# A Two-Helix Minibinder on a BlaI/MecI/CopY Family Regulator

A phenylalanine on a helix of the target gives this site its character: a flat aromatic ring, with a valine beside it, that greasy side chains can cover. The target is a BlaI/MecI/CopY family transcriptional regulator from a Clostridiaceae bacterium. The binder is a 65-residue minibinder, two helices joined by a loop.

Target: MRNACEKISGSELTVMRVLWEAGEPIPLAVLRERLAQERSWEPSTVKTLLRRLCTKGVVAQEKREVFYYMPLVSEAEYHESAAGALLDQVFGGSAAGLVASLVNGNRISDGELDELWRYLESRKGKP

Starting design: SSPALRAVLRAALKIIDKAVDEFIEEAQEEDEDLPLTEEEKEQAEENARGIASVMIRLVIEKLSQ

Modelled complex:
Amino acid sequence: MRNACEKISGSELTVMRVLWEAGEPIPLAVLRERLAQERSWEPSTVKTLLRRLCTKGVVAQEKREVFYYMPLVSEAEYHESAAGALLDQVFGGSAAGLVASLVNGNRISDGELDELWRYLESRKGKP
Amino acid sequence: SSPALRAVLRAALKIIDKAVDEFIEEAQEEDEDLPLTEEEKEQAEENARGIASVMIRLVIEKLSQ
Repeated sequence: MRNACEKISGSELTVMRVLWEAGEPIPLAVLRERLAQERSWEPSTVKTLLRRLCTKGVVAQEKREVFYYMPLVSEAEYHESAAGALLDQVFGGSAAGLVASLVNGNRISDGELDELWRYLESRKGKP
Repeated sequence: SSPALRAVLRAALKIIDKAVDEFIEEAQEEDEDLPLTEEEKEQAEENARGIASVMIRLVIEKLSQ
């Protein structure tokens, strides 16, 4: 089954962050230069990651004097899509079960829990 | 403002947390012909926290409908 748009590897995410921060289409040389400030990837590696991202439908390639690359989705759009997909996978048709899982010590702080409790209490108005 | 609602919310977050952990493992495990640097691992976790925050917001919105 094709999974072209929602599963981005850690290496692909690194490329996406540079593309999102660019705010405009950029060529491979610029992408490599920005990546090199933090990482040491060979040009062939960056090209492979870009090809995967294009195949997944999250990056567009445009031919100018050289190829330029740009994201097809914003970071916020990617987060919305990925979050929705995970919720559907995990909870399916049970909205009540979704609420049951909002507290954890691994990802959500006690302060965030308190805010969530107050929000839910103000919305439900039930004991 | 009930102990039962708090318990339900705790269970929901554990389920979300497990799903986020599995998301991270899949993103890091399947595709690495290239080992990830520590910075890239941290970025993957930060990305997952962003996704988790959106998951929580979406749940709250469903409950507030």

The phenylalanine is the target's F91, and the binder's I15 and I16 both lie against it. Further along, the binder's F23 meets the target's L86, and helix 2 runs over H79, A83 and L87. Charged residues surround these patches, notably the target's R39, R52 and E80. Structures and outcomes alike are computed, not measured: each mutation is judged by how a prediction model rates the modelled interface.

## S1→A

S1 opens the binder in a loose stretch before helix 1 and has no lasting contact with the target. In the first candidate it becomes alanine.

Predicted binding is essentially unchanged, and the parent sequence stays as it was. The modelled pose shifts, and A1 forms a backbone hydrogen bond to the target's E112. Since the backbone makes that bond, the side chain probably matters little here.

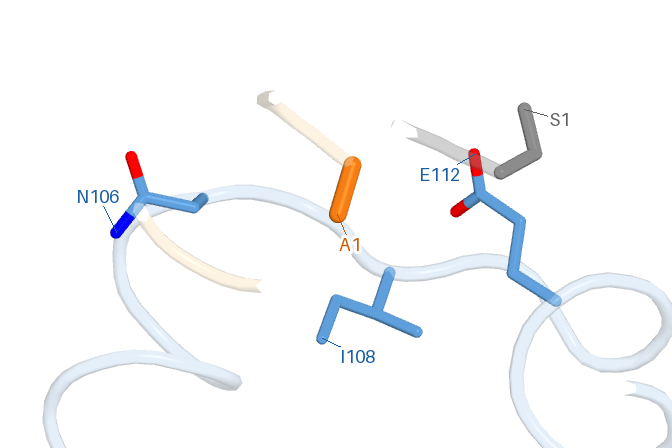
S1→A, with the old binder laid onto the new pose: old side chain gray, new one orange, and the target's N106, I108 and E112 blue. Dashes in these pictures mark polar contacts in a single prediction; some don't hold up in repeat predictions, and the text doesn't count them.

## A27→Q, L58→R, K62→F

A27, late in helix 1, just grazes the target's I8, S9 and G10. In helix 2, L58 covers A83 and L87, while K62, near the end, touches nothing steadily. This candidate changes all three.

It scores above the parent sequence and replaces it. Q27's side chain now hydrogen-bonds to the backbone of the target's I8, R58 forms a salt bridge with E80 while still touching L87, and F62 rests on A95 and L98. The binder's L5, A7 and V8 also gain contacts as the pose shifts. Opposite charges at R58 and E80 plausibly help, but the three mutations arrive together and cannot be ranked.

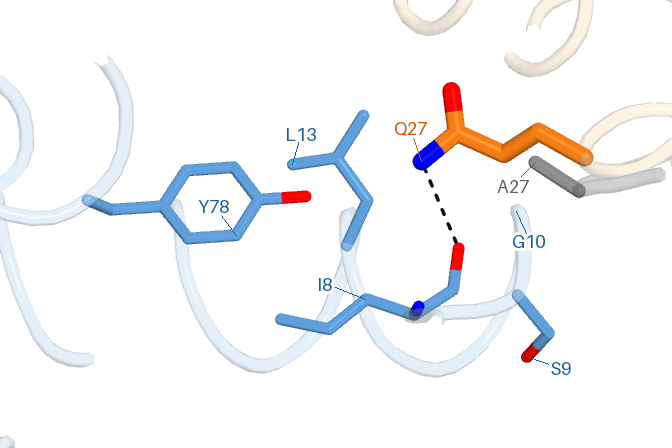
A27→Q, with the old binder laid onto the new pose, beside the target's I8, S9, G10, L13 and Y78.

## A4→V, L5→M, M55→K

Early in helix 1, A4 sits against the target's E115 and L5 against Y119. M55, in helix 2, nestles among A83, L86 and L87. The mutations are A4→V, L5→M and M55→K.

The combination is predicted to be severely damaging, and the parent sequence is kept. The model no longer settles on a docked arrangement, so there are no new contacts to read. A charged lysine in M55's greasy surroundings is a reasonable suspect, though not an isolated one.

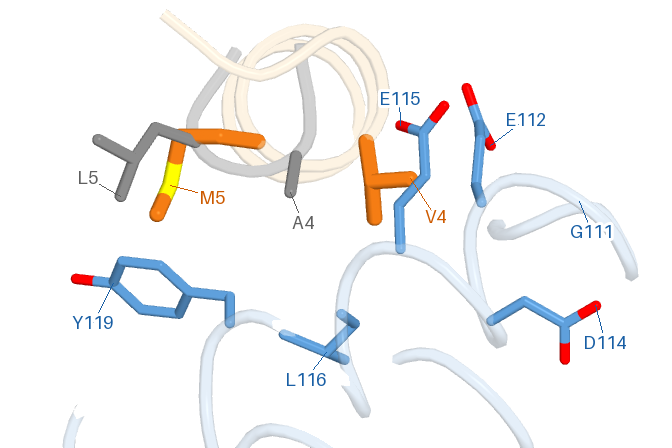
A4→V and L5→M, with the variant laid onto the earlier design's pose, near the target's G111, E112, D114, E115, L116 and Y119.

## L34→V, N47→D, R58→Y

The binder's L34, in the loop, touches the target's R39 and W41. N47, in helix 2, lies against L13 and hydrogen-bonds to H79; R58 holds E80. Here they become valine, aspartate and tyrosine.

This candidate scores far below the parent sequence, which remains in place. Once more the model finds no dependable pose. Tyrosine lacks the positive charge that R58 offers E80, which may contribute, but the trio hides each mutation's share.

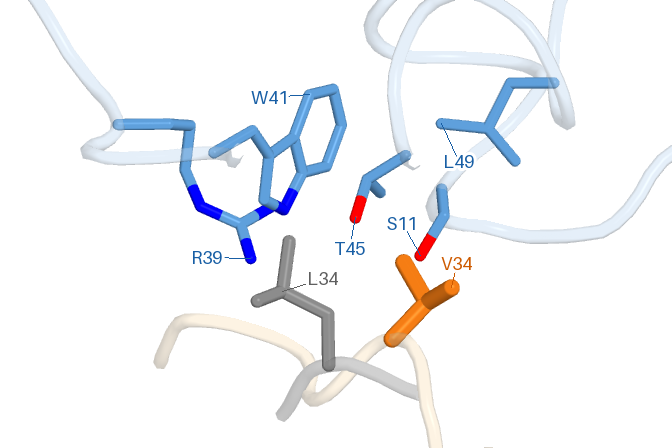
L34→V, near the target's S11, R39, W41, T45 and L49.

## L36→A, I51→V, R58→F

L36, at the end of the binder's loop, covers the target's G10. I51, in helix 2, reaches Y78, H79, A82 and A83. Both are trimmed, to alanine and valine, and R58 becomes phenylalanine.

Predicted binding is greatly reduced, and the parent sequence carries on. With no reliable pose, the contacts cannot say why. Phenylalanine, like tyrosine, cannot pair with E80, and the two smaller side chains offer less greasy surface; any of these losses could matter.

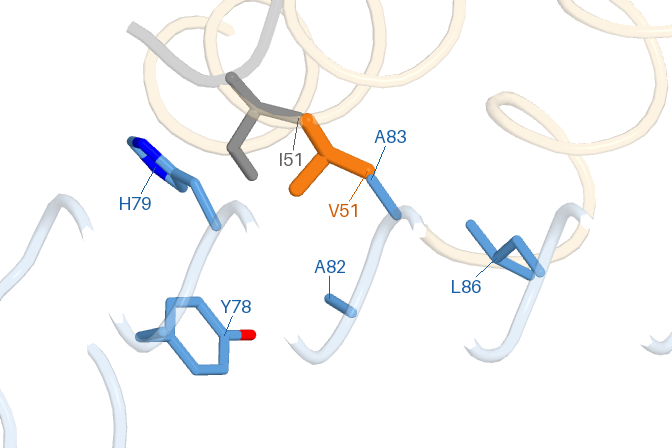
I51→V, near the target's Y78, H79, A82, A83 and L86.

## I15→Y, D31→S, T37→D

In the parent sequence, I15 touches the target's V90, F91, L102 and R107. D31, in the loop, forms a salt bridge with R52 and a hydrogen bond to S9, and T37 lies against R39. The mutations bring in tyrosine, serine and aspartate.

The set is predicted to be strongly damaging, so none of it is adopted. No trustworthy pose survives. Serine cannot replace D31's negative charge opposite R52, a likely but unproven part of the loss.

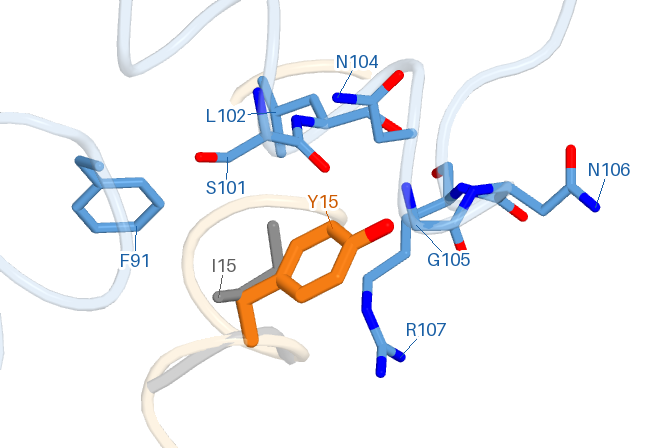
I15→Y, with the variant laid onto the earlier design's pose, near the target's F91, S101, L102, N104, G105, N106 and R107.

## P35→R

P35 sits in the binder's loop, and its backbone hydrogen-bonds to the target's R39. Arginine takes its place as a single mutation.

Predicted binding is reduced, and proline stays. R35 makes no steady contact with the target, and the binder's A7 loses its touch on E112. A positive side chain near the positively charged R39 is probably unwelcome.

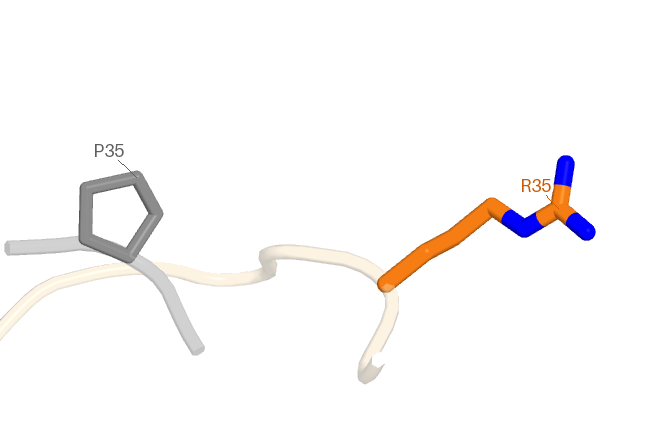
P35→R, with the old binder laid onto the new pose; no target residue is close enough to be drawn.

## I15→K

I15 returns alone, this time as lysine. The isoleucine, midway along helix 1, still touches the target's V90, F91, L102 and R107.

The mutation is predicted to be advantageous, and K15 enters the parent sequence. Yet K15 keeps only V90, and in the shifted pose L5, A7 and V8 lose contacts as well. The contact list does not explain the gain.

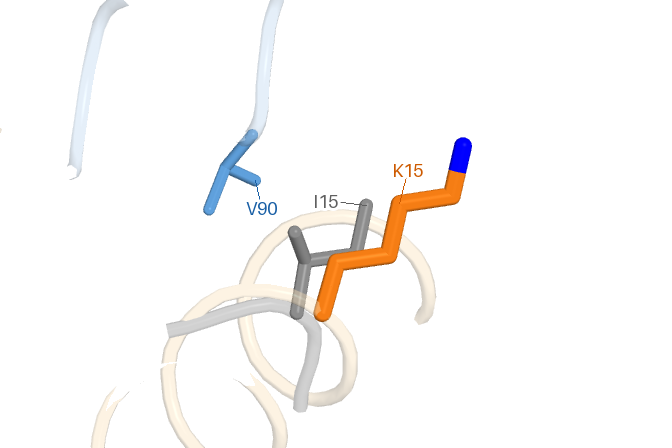
I15→K, with the old binder laid onto the new pose, beside the target's V90.

## F23→W, D31→E, E38→P

F23, in helix 1, lies against the target's L86. D31 pairs with R52 but also sits close to the like-charged E12. The binder's E38, at the start of helix 2, has no steady target contact. They become tryptophan, glutamate and proline.

The candidate scores below the parent sequence and is set aside. W23 reaches K7 and A82 as well as L86, E31 keeps R52 without crowding E12, and the binder's E40 gains T14 and R39. More contacts do not mean a better prediction here, and the contacts do not reveal which mutation costs most.

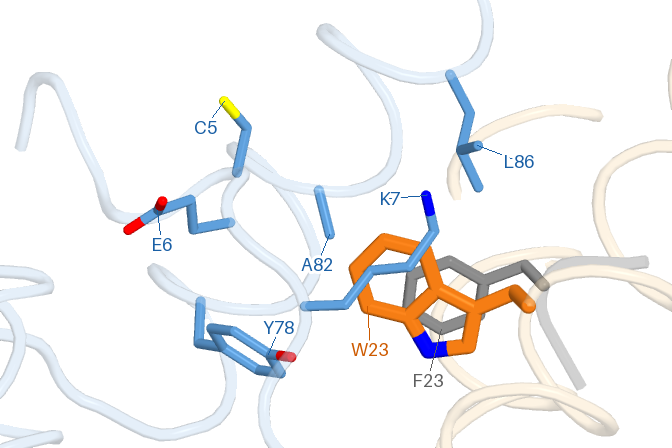
F23→W, near the target's C5, E6, K7, Y78, A82 and L86.

## F23→W alone

The same tryptophan is now tried by itself, again replacing a phenylalanine whose one steady partner is the target's L86.

It is predicted to diminish binding severely, and F23 remains. W23 touches K7 and L86, while the binder's L34 loses R39 and I51 loses Y78. With nothing else changed, the swap itself carries the penalty; tryptophan's extra bulk may fit poorly.

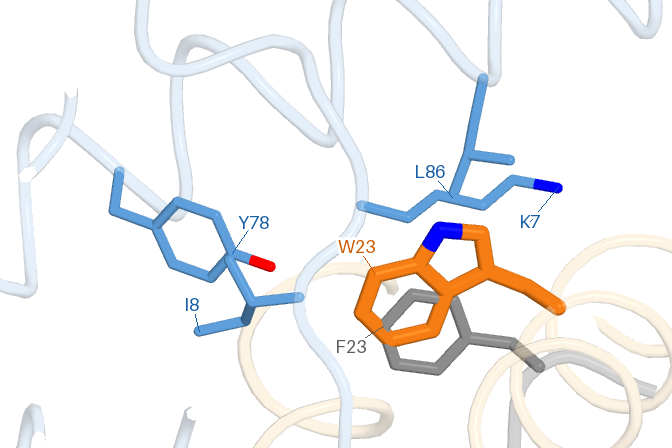
F23→W as a single mutation, near the target's K7, I8, Y78 and L86.

## A11→L, F23→W, E39→K

A11, in helix 1, has no steady target contact. The binder's E39, early in helix 2, sits near the target's E38, negative beside negative. This candidate combines A11→L and E39→K with F23→W.

It falls far below the parent sequence, which is unchanged. L11 gains L102 and I108, and K39 now lies against the target's E38, but neither rescues the design. The tryptophan, already unfavorable alone, is the likeliest burden.

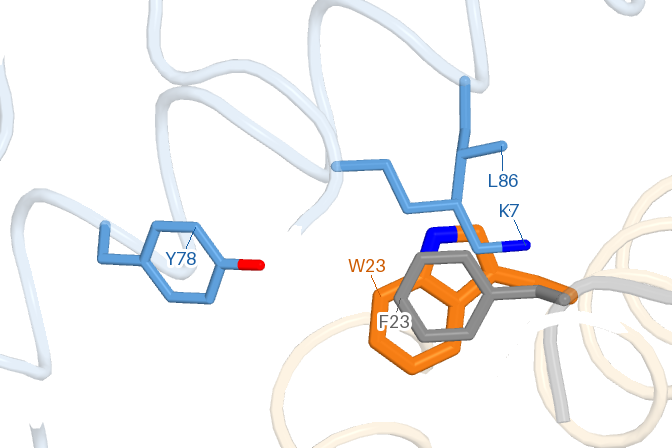
F23→W, near the target's K7, Y78 and L86.

## L13→K, A44→L, N47→G

The binder's L13, in helix 1, covers the target's L116 and Y119. In helix 2, A44 brushes the target's L13, while N47 rests on that same leucine and hydrogen-bonds to H79. Lysine, leucine and glycine replace them.

Predicted binding is reduced, and the parent sequence holds. K13 has no steady contact, L44 meets G10, and G47 only grazes H79. Glycine has no side chain with which to keep N47's hydrogen bond, a plausible cost among several.

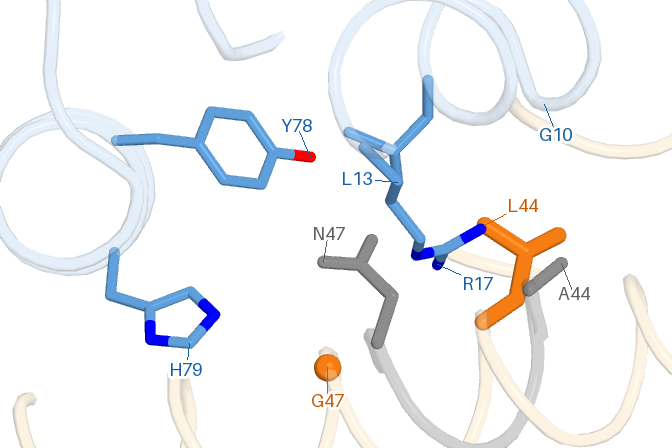
A44→L and N47→G, near the target's G10, L13, R17, Y78 and H79.

## D31→E, E39→K, A44→V

Three positions return together: D31, paired with the target's R52 but close to E12; the binder's E39, beside the target's E38; and A44, brushing the target's L13.

This combination is predicted to boost binding and becomes the parent sequence. E31 keeps its salt bridge with R52, K39 forms a new one with the target's E38, and V44 makes only light contact with G10 and L13. Turning a like-charge clash into an attraction is the clearest likely benefit, though the mutations are not separated. L34 and I51 lose the same contacts as beside W23, so those losses alone need not sink a design.

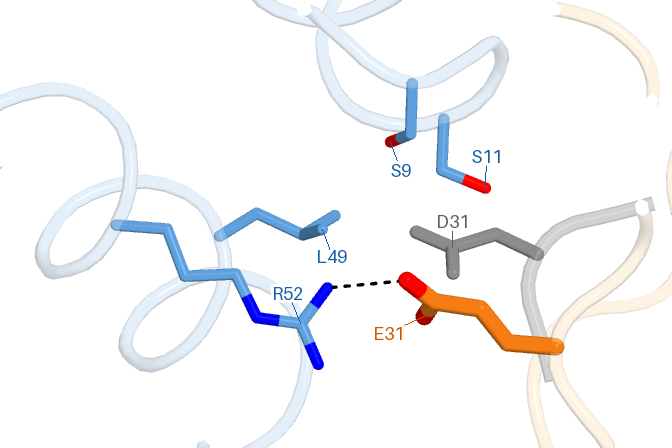
D31→E, near the target's S9, S11, L49 and R52.

## V20→D, R49→S, R57→I

V20, in helix 1, has no steady target contact. In helix 2, R49 lies along the target's K124 and R57 forms a salt bridge with E80. They become aspartate, serine and isoleucine.

The set is predicted to be badly damaging, and nothing is carried forward. The docked arrangement becomes unreliable. Isoleucine cannot pair with E80, which may matter, but the blame cannot be divided.

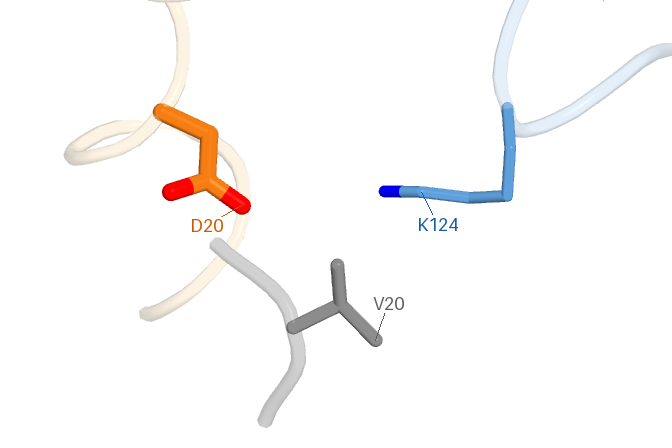
V20→D, with the variant laid onto the earlier design's pose, near the target's K124.

## L5→K

L5, near the start of helix 1, now rests on the target's I108. Lysine replaces it.

The mutation is predicted to be tolerated, with no real change, and the parent sequence keeps leucine. K5 touches N106 and forms a salt bridge with E112. The new charge pairing probably offsets the lost greasy contact.

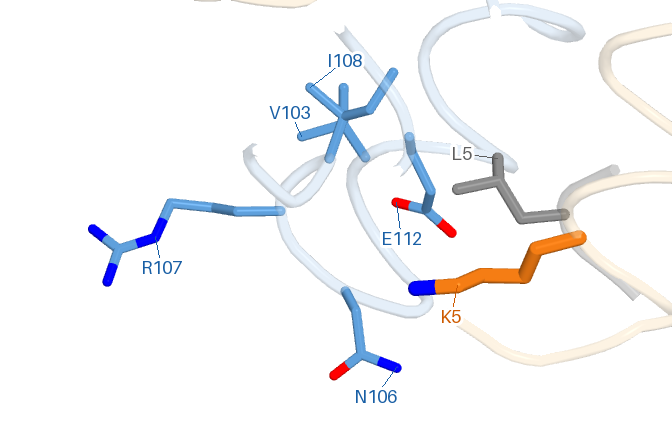
L5→K, near the target's V103, N106, R107, I108 and E112.

## F23→W in the current parent

F23 still lies against the target's L86, now in a sequence carrying E31, K39 and V44. Tryptophan is tried there alone.

It scores below the parent sequence, and phenylalanine stays. W23 still touches L86, but Q27 loses S9 and its hydrogen bond to Y78, and L5 loses I108. Excess bulk remains a reasonable inference.

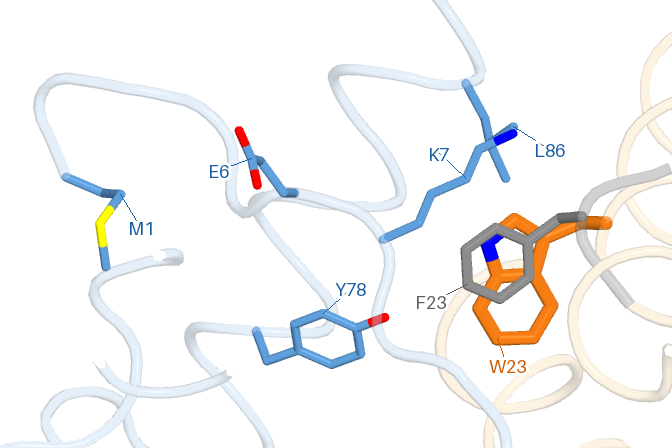
F23→W, near the target's M1, E6, K7, Y78 and L86.

## The resulting design

The best design overall is the last parent sequence, carrying K15, Q27, E31, K39, V44, R58 and F62. Its predicted binding is far above that of the starting design.

Final design: SSPALRAVLRAALKKIDKAVDEFIEEQQEEEEDLPLTEKEKEQVEENARGIASVMIRRVIEFLSQ

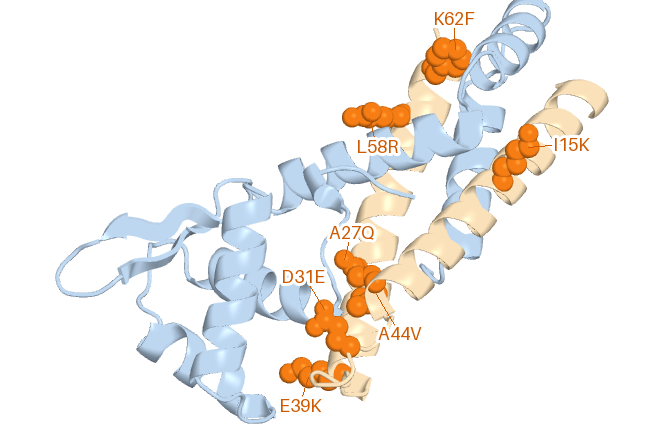
The whole final complex, target pale blue and binder pale orange, with the side chains that differ from the start as orange spheres.

## What this target wants from a binder

The predictions favor a greasy core framed by matched charges. On helix 1, I16 covers the target's F91 and F23 covers L86. Position 23 gives the firmest lesson: phenylalanine outscores tryptophan in every comparison, twice as a lone swap. Position 15 favors lysine over isoleucine, for reasons the contacts leave open. Position 5 accepts leucine or lysine, and position 1 seems indifferent to serine or alanine.

On helix 2, I51 and M55 supply greasy contact around A83, and N47 adds a hydrogen bond to H79. Replacements at these positions appear only in losing combinations, so keeping them is prudent rather than proven. R57 and R58 both face the target's E80; arginine at 58 arrives in a winning set, while tyrosine and phenylalanine there appear only in failing ones.

In the loop, an acid at 31 suits the target's R52, and proline at 35 is favored over arginine. Lysine at 39 suits the target's E38, although its benefit is never isolated. What to avoid is extra bulk at 23, positive charge at 35 and, more tentatively, the loss of charges that pair with E80 or R52. Added contacts alone are a poor guide.